# Side-chain changes in a minibinder against a bacterial thioesterase domain

A tyrosine at the end of a β-strand marked this binding site, offering its backbone for hydrogen bonding and its ring for packing. It belonged to the target, a bacterial thioesterase domain-containing protein.

Target sequence: MIIGEYKIRPRYNEVDQMGYVYHANYVNYCHQARTELLRQFGINDKVLEDNNIMLPVIEMNLRYLKPTGYDEELTVRTKIKELPKVRFKFEFEFENGRGEKTCTATSTVVFVDSKTRKPHQVPDMIVSALQNEFQLVV

Starting binder, 64 residues: GEEEADILAALWKREARDSGGELDEDGKAVIKKPSWKNPVFEEIKEVVMDLRARTLTAKFAFNN

Predicted structure:
């Protein structure tokens, strides 16, 4: 299983008039966390572009447990529980500075060829980048 | 706790209104103008906020 951490500090323009973060902004936080995790495995925008791979999100589901004020630091734990095949699934867990879970989320990603705009299964280069985290070390 | 649930409920009402949606009798709102952009997608298919479940569900089209 792959787990990454990413820290986000919501900005004051991401909050309502009471200073609480709008729920929809968590979609962007998930995207930022996913992007950083993939970068750590060498899967960045340039690599994807060079290989004609698009990673569109088709669905997200978020559950909100506690409110967050602006400038409160959130730790986002992003999890990949299995090697992707057709769907690339991410789980997210948000924790505030008091150790409390504030939000949980899932994101479903597909693989699309940028030239044909057709979906396909996971490219070999992505499997190669991730597979060591799902293998027993001998 | 209970106070955090009241805060979340108030935030949901304001967020739905500010995003051009309205809560229905089941506490659900379809969000027409979400406050975020998805840098991977250009088209939002559906965003639904559910106050009772405390969930947001977003579906996207990958046309571009």

The binder's third strand paired with the target strand running from Ile58 to that tyrosine, Tyr64, while its first helix lay across target His23 and Pro67. All structures and binding outcomes here were computational estimates, and none was measured.

## Step 1: Glu15Phe

Binder Glu15, in the first helix, touched target Tyr22 and hydrogen-bonded to His23 and the backbone of His23 and Ala24. Adding Glu15Phe was predicted to leave binding about the same, so the start remained the running best. The new ring rested on His23 and Ala24, where nonpolar packing may have offset the lost hydrogen bonds.

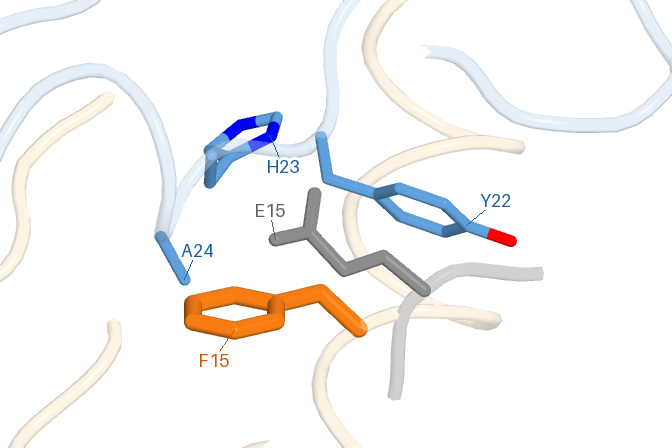
Glu15Phe beside target Tyr22, His23 and Ala24, with the old side chain gray, the new one orange and target residues blue. Here and below, any dashes link polar atoms that lie close in one sampled model; the text goes by what most predictions agree on, which may be fewer bonds.

## Step 2: Leu8Phe/Trp12Tyr/Glu15Phe/Leu56Val

In the binder's helix, Leu8 touched target Lys66 and Pro67, Trp12 met His23 and Tyr64, and Glu15 bonded to His23 and Ala24. Its strand residue Leu56 contacted target Ala24, Leu62 and Tyr64. The combined variant was predicted to bind better and became the running best.

Phe8 kept the leucine's partners and also reached target His23, Tyr64 and Leu65. Tyr12 retained its neighbours, Phe15 covered target Tyr22 through Ala24, and Val56 kept Tyr64 and the backbone bond to Leu62. The wider reach of Phe8 may have helped, but no single change could be credited.

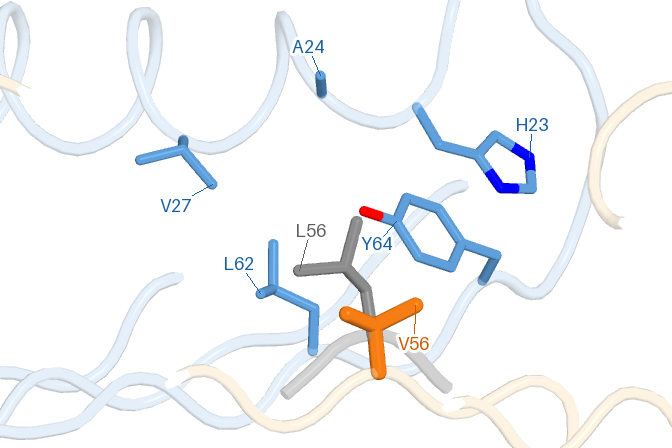
Leu56Val among target His23, Ala24, Val27, Leu62 and Tyr64.

## Step 3: Arg54Trp

Binder Arg54 began the pairing strand with a backbone hydrogen bond to target Tyr64. The binder with Arg54Trp was expected to bind far less avidly than the running best and was dropped. It could not be placed reliably on the target. A bulky indole may have disturbed the pairing where flexible arginine fitted.

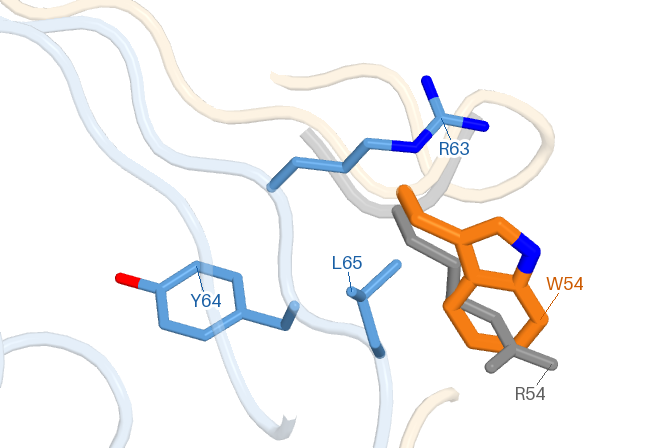
Arg54Trp with target Arg63, Tyr64 and Leu65.

## Step 4: Val56Tyr

Binder Val56 sat against target Tyr64 and bonded to the Leu62 backbone. The computed result for Val56Tyr was much worse binding, so valine stayed. No dependable complex emerged. Since leucine and valine had both fitted here, tyrosine was perhaps too large.

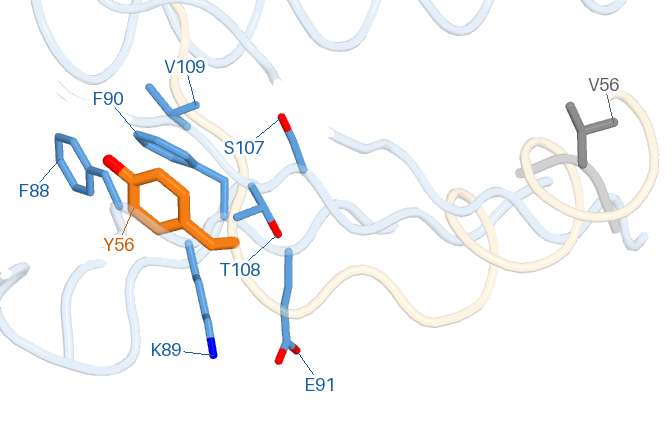
Val56Tyr overlaid on the earlier design's pose, with target Phe88 through Glu91 and Ser107 through Val109.

## Step 5: Phe60Ser

Binder Phe60, further along the strand, covered target Val57 through Met60 and paired with the Ile58 backbone. Where Phe60Ser was made, predicted affinity fell sharply, and the change was discarded. The binding geometry was uncertain, leaving no contacts to explain the fall.

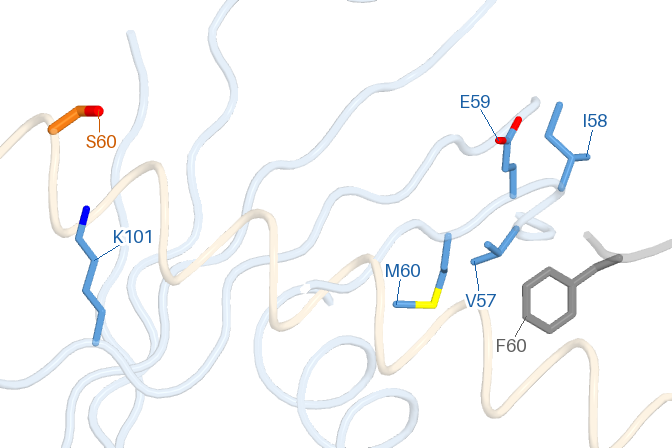
Phe60Ser overlaid on the earlier design's pose, with target Val57 through Met60 and Lys101.

## Step 6: Asn64Glu

The binder's terminal Asn64 leaned on target Arg117. Adding Asn64Glu made essentially no difference to modelled binding, and the running best stood. Glutamate only grazed Arg117 and formed no salt bridge, possibly because a mobile chain end could not hold the charges together.

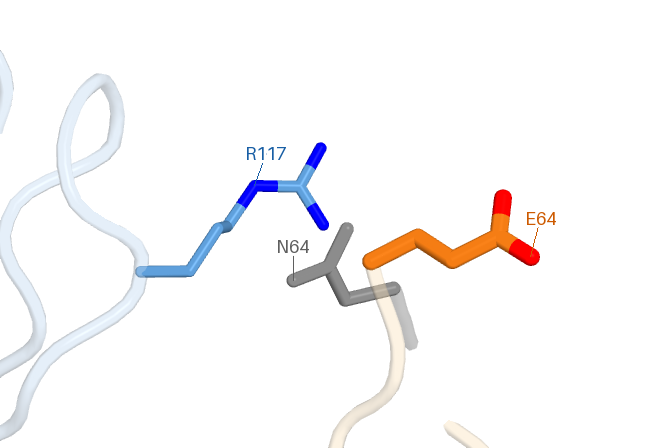
Asn64Glu near target Arg117.

## Step 7: Asn63Gln

Binder loop residue Asn63 hydrogen-bonded through its backbone to target Arg117. The Asn63Gln variant was computed to bind about as well and was not kept. The bond persisted, presumably because it did not depend on side-chain length.

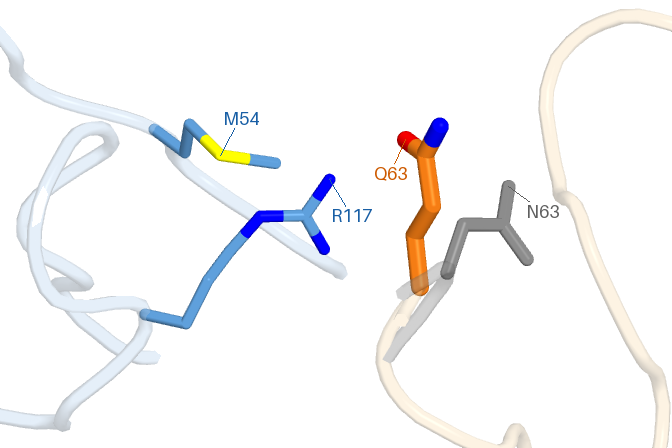
Asn63Gln with target Met54 and Arg117.

## Step 8: Ile7Tyr/Phe8Trp/Arg14Tyr/Thr57Asn

On the binder's helix, Ile7 touched target Tyr20 and Pro67, Phe8 spanned His23 and Tyr64 through Pro67, and Arg14 met Asp16 and Tyr22. On its strand, Thr57 hydrogen-bonded to target Asn61. The binder with these changes was predicted to bind far less avidly than the running best and was set aside. It found no convincing placement. The enlarged aromatic helix face may have crowded the target, though the Thr57 change could also have mattered.

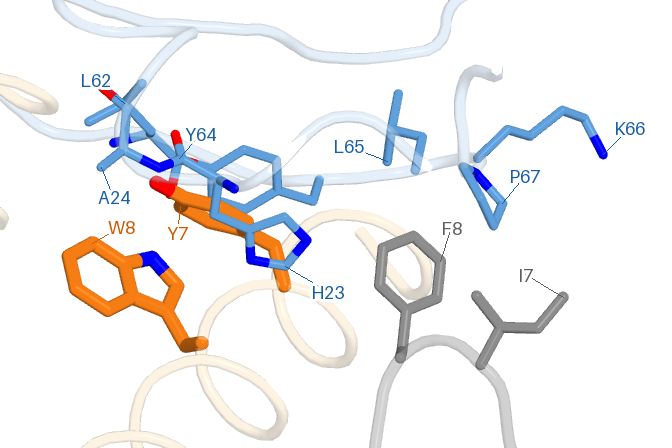
Ile7Tyr/Phe8Trp overlaid on the earlier design's pose, with target His23, Ala24, Leu62 and Tyr64 through Pro67.

## Step 9: Ala58Ile

Binder Ala58, in mid-strand, shared a backbone hydrogen bond with target Met60. The prediction for Ala58Ile was better binding, and this variant became the running best. Isoleucine kept the bond without gaining a steady side-chain contact. Elsewhere, binder Arg14 gained a hydrogen bond to target Tyr22, while binder Phe15 and Asp18 let go of that residue. These contacts did not explain the gain, but β-branched isoleucine favors strands and may have steadied the pairing.

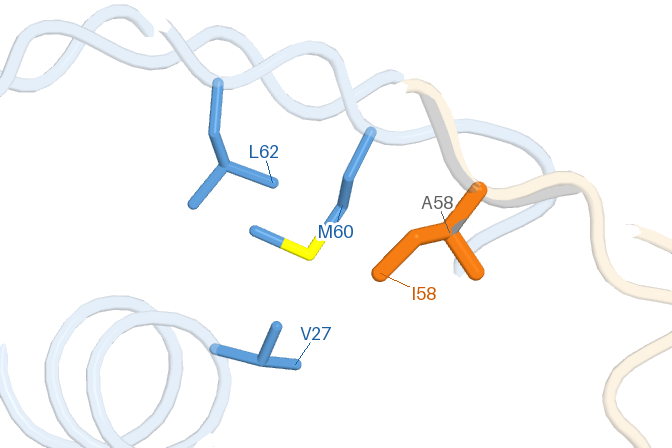
Ala58Ile near target Val27, Met60 and Leu62.

## Step 10: Ala53Gln/Thr55Trp/Thr57Gln/Asn63Glu

In and around the binder's strand, Ala53 brushed target Arg63, Thr55 rested on it, and Thr57 met target Glu59 and Asn61. Binder Asn63 bonded to target Arg117. Where these changes were made, modelled affinity dropped steeply, so none was retained. No trustworthy arrangement resulted. Losing two strand-favoring threonines was one possible cause, but the effects could not be separated.

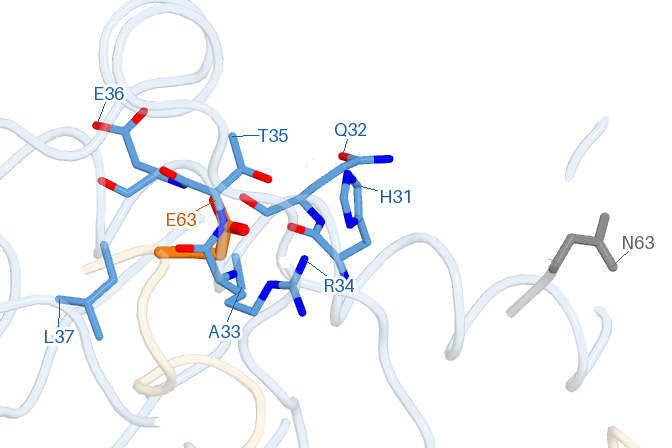
Asn63Glu overlaid on the earlier design's pose, with target His31 through Leu37.

## Step 11: Asn38His

Binder Asn38, in a loop, scarcely reached target Val27. Adding Asn38His was expected to leave binding much as it was, and asparagine stayed. Histidine lay against target Asn28 and hydrogen-bonded to it, perhaps merely replacing bonds to water.

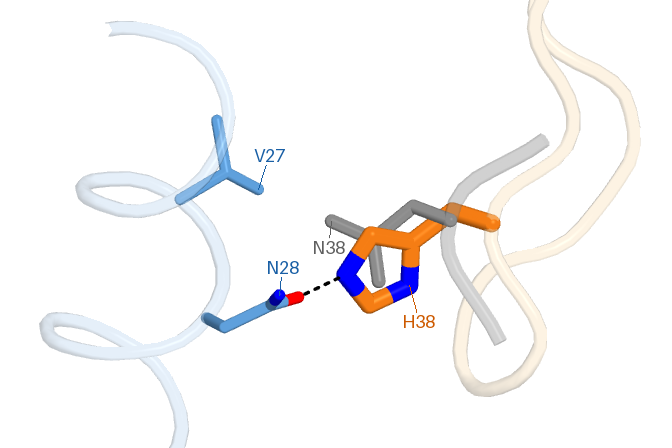
Asn38His beside target Val27 and Asn28.

## Step 12: Trp36Tyr

Binder loop residue Trp36 rested against Val27 on the target's helix. The Trp36Tyr variant was predicted to bind about as well, leaving the running best unchanged. Tyrosine made no persistent target contact, suggesting that the tryptophan's packing had contributed little.

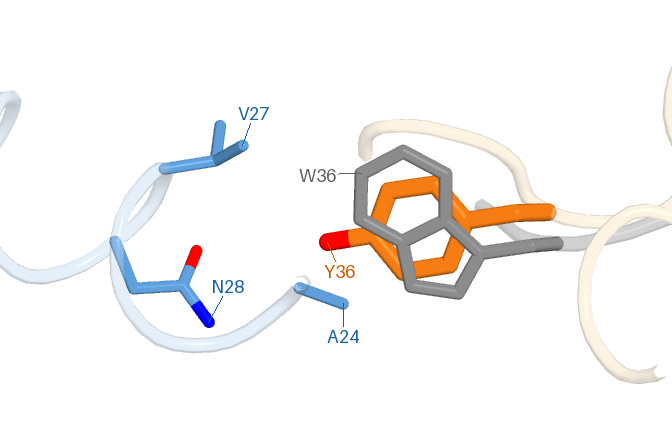
Trp36Tyr with target Ala24, Val27 and Asn28.

## Step 13: Phe60Lys

Binder Phe60 still lay over target Val57 through Met60. The binder with Phe60Lys was expected to bind about as avidly as the running best and was not adopted. Lysine kept the backbone bond and touched target Val57 and Ile58. Binder Val40 gained target Val27 and Val57, while binder Phe62 lost Pro56 and Val112. These shifts may have balanced, and the ring at position 60 appeared dispensable.

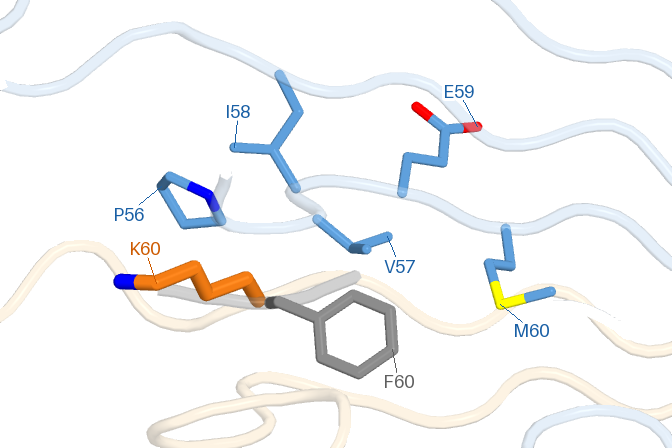
Phe60Lys along target Pro56 through Met60.

## Step 14: Phe62Asn

Binder Phe62, in the loop after the strand, contacted target Pro56 and Val112. The computed result for Phe62Asn was roughly unchanged binding, and phenylalanine stayed. Asparagine only skimmed target Ile58, so this peripheral hydrophobic packing was probably not essential.

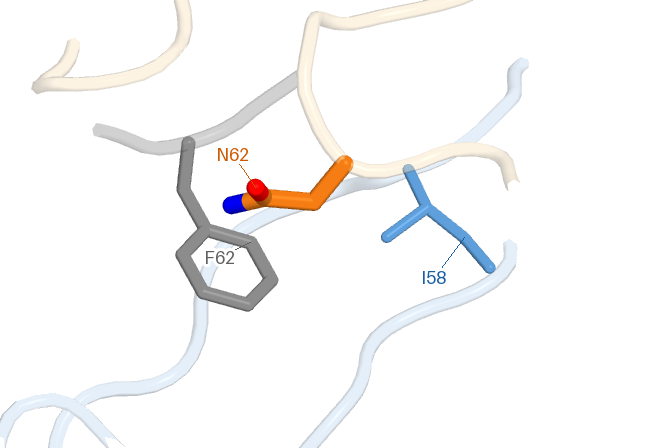
Phe62Asn near target Ile58, with the old binder overlaid on the new pose.

## Step 15: Phe60Gly

Binder Phe60 combined packing along target Val57 through Met60 with a backbone bond to target Ile58. Where Phe60Gly was made, predicted affinity climbed greatly, giving a new running best.

Glycine kept only the backbone bond. Binder Ala10 and Leu11 gained target Met18, Leu11 lost target Tyr20, and binder Val40 reached target Val27. Glycine's backbone freedom may have let the binder settle differently. Size alone could not be the reason, since small serine had fared badly and long lysine had been tolerated.

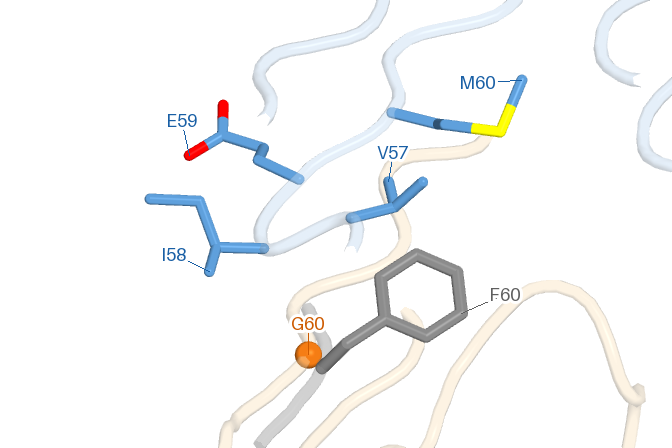
Phe60Gly along target Val57 through Met60.

## Step 16: Phe8Trp/Ala10Phe/Arg14Leu/Phe62Val

On the binder's helix, Phe8 contacted target His23 and Tyr64 through Pro67, Ala10 touched Met18, and Arg14 touched Tyr22. Binder Phe62 met target Met54, Pro56, Val112 and Arg117. Adding these changes was predicted to make binding much weaker, and they were rejected.

Trp8 held no stable contact, Phe10 lay on target Tyr22, Leu14 hardly reached Ala24, and Val62 kept Pro56 and Val112. Binder Glu4, Ile7 and Leu11 each lost a partner, suggesting a displaced helix. Phe8Trp had now appeared in two unfavorable combinations but never alone, so it remained only a suspect.

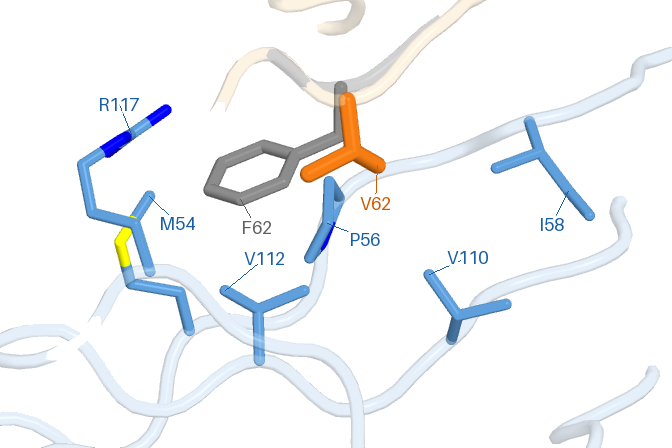
Phe62Val among target Met54, Pro56, Ile58, Val110, Val112 and Arg117.

## Leu8Phe/Trp12Tyr/Glu15Phe/Leu56Val/Ala58Ile/Phe60Gly

The best design overall carried the changes from steps 2, 9 and 15. It was predicted to bind far better than the start, with a confidently modelled interface.

Final binder: GEEEADIFAALYKRFARDSGGELDEDGKAVIKKPSWKNPVFEEIKEVVMDLRARTVTIKGAFNN

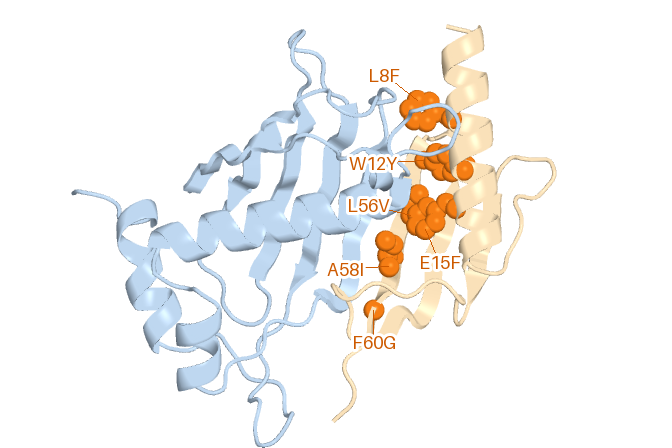
The whole final complex, with the target pale blue, the binder pale orange and side chains differing from the start as orange spheres.

## What the predictions favored

The predictions favored a binder strand whose positions 54, 56, 58 and 60 paired by backbone with target Tyr64, Leu62, Met60 and Ile58, respectively. On the binder, isoleucine at 58 and glycine at 60 had the clearest individual support, accompanied by Arg54, a compact aliphatic residue at 56 and threonines at 55 and 57. They also favored a helix presenting Phe8, Tyr12 and Phe15 around target His23 and Tyr64, although these succeeded only as a group with Val56.

The single changes tried at binder loop positions 36, 38 and 62 through 64 mattered little. The choices to avoid were large aromatics at 54 or 56 and serine at 60, along with combinations that enlarged the helix face or replaced the strand's threonines.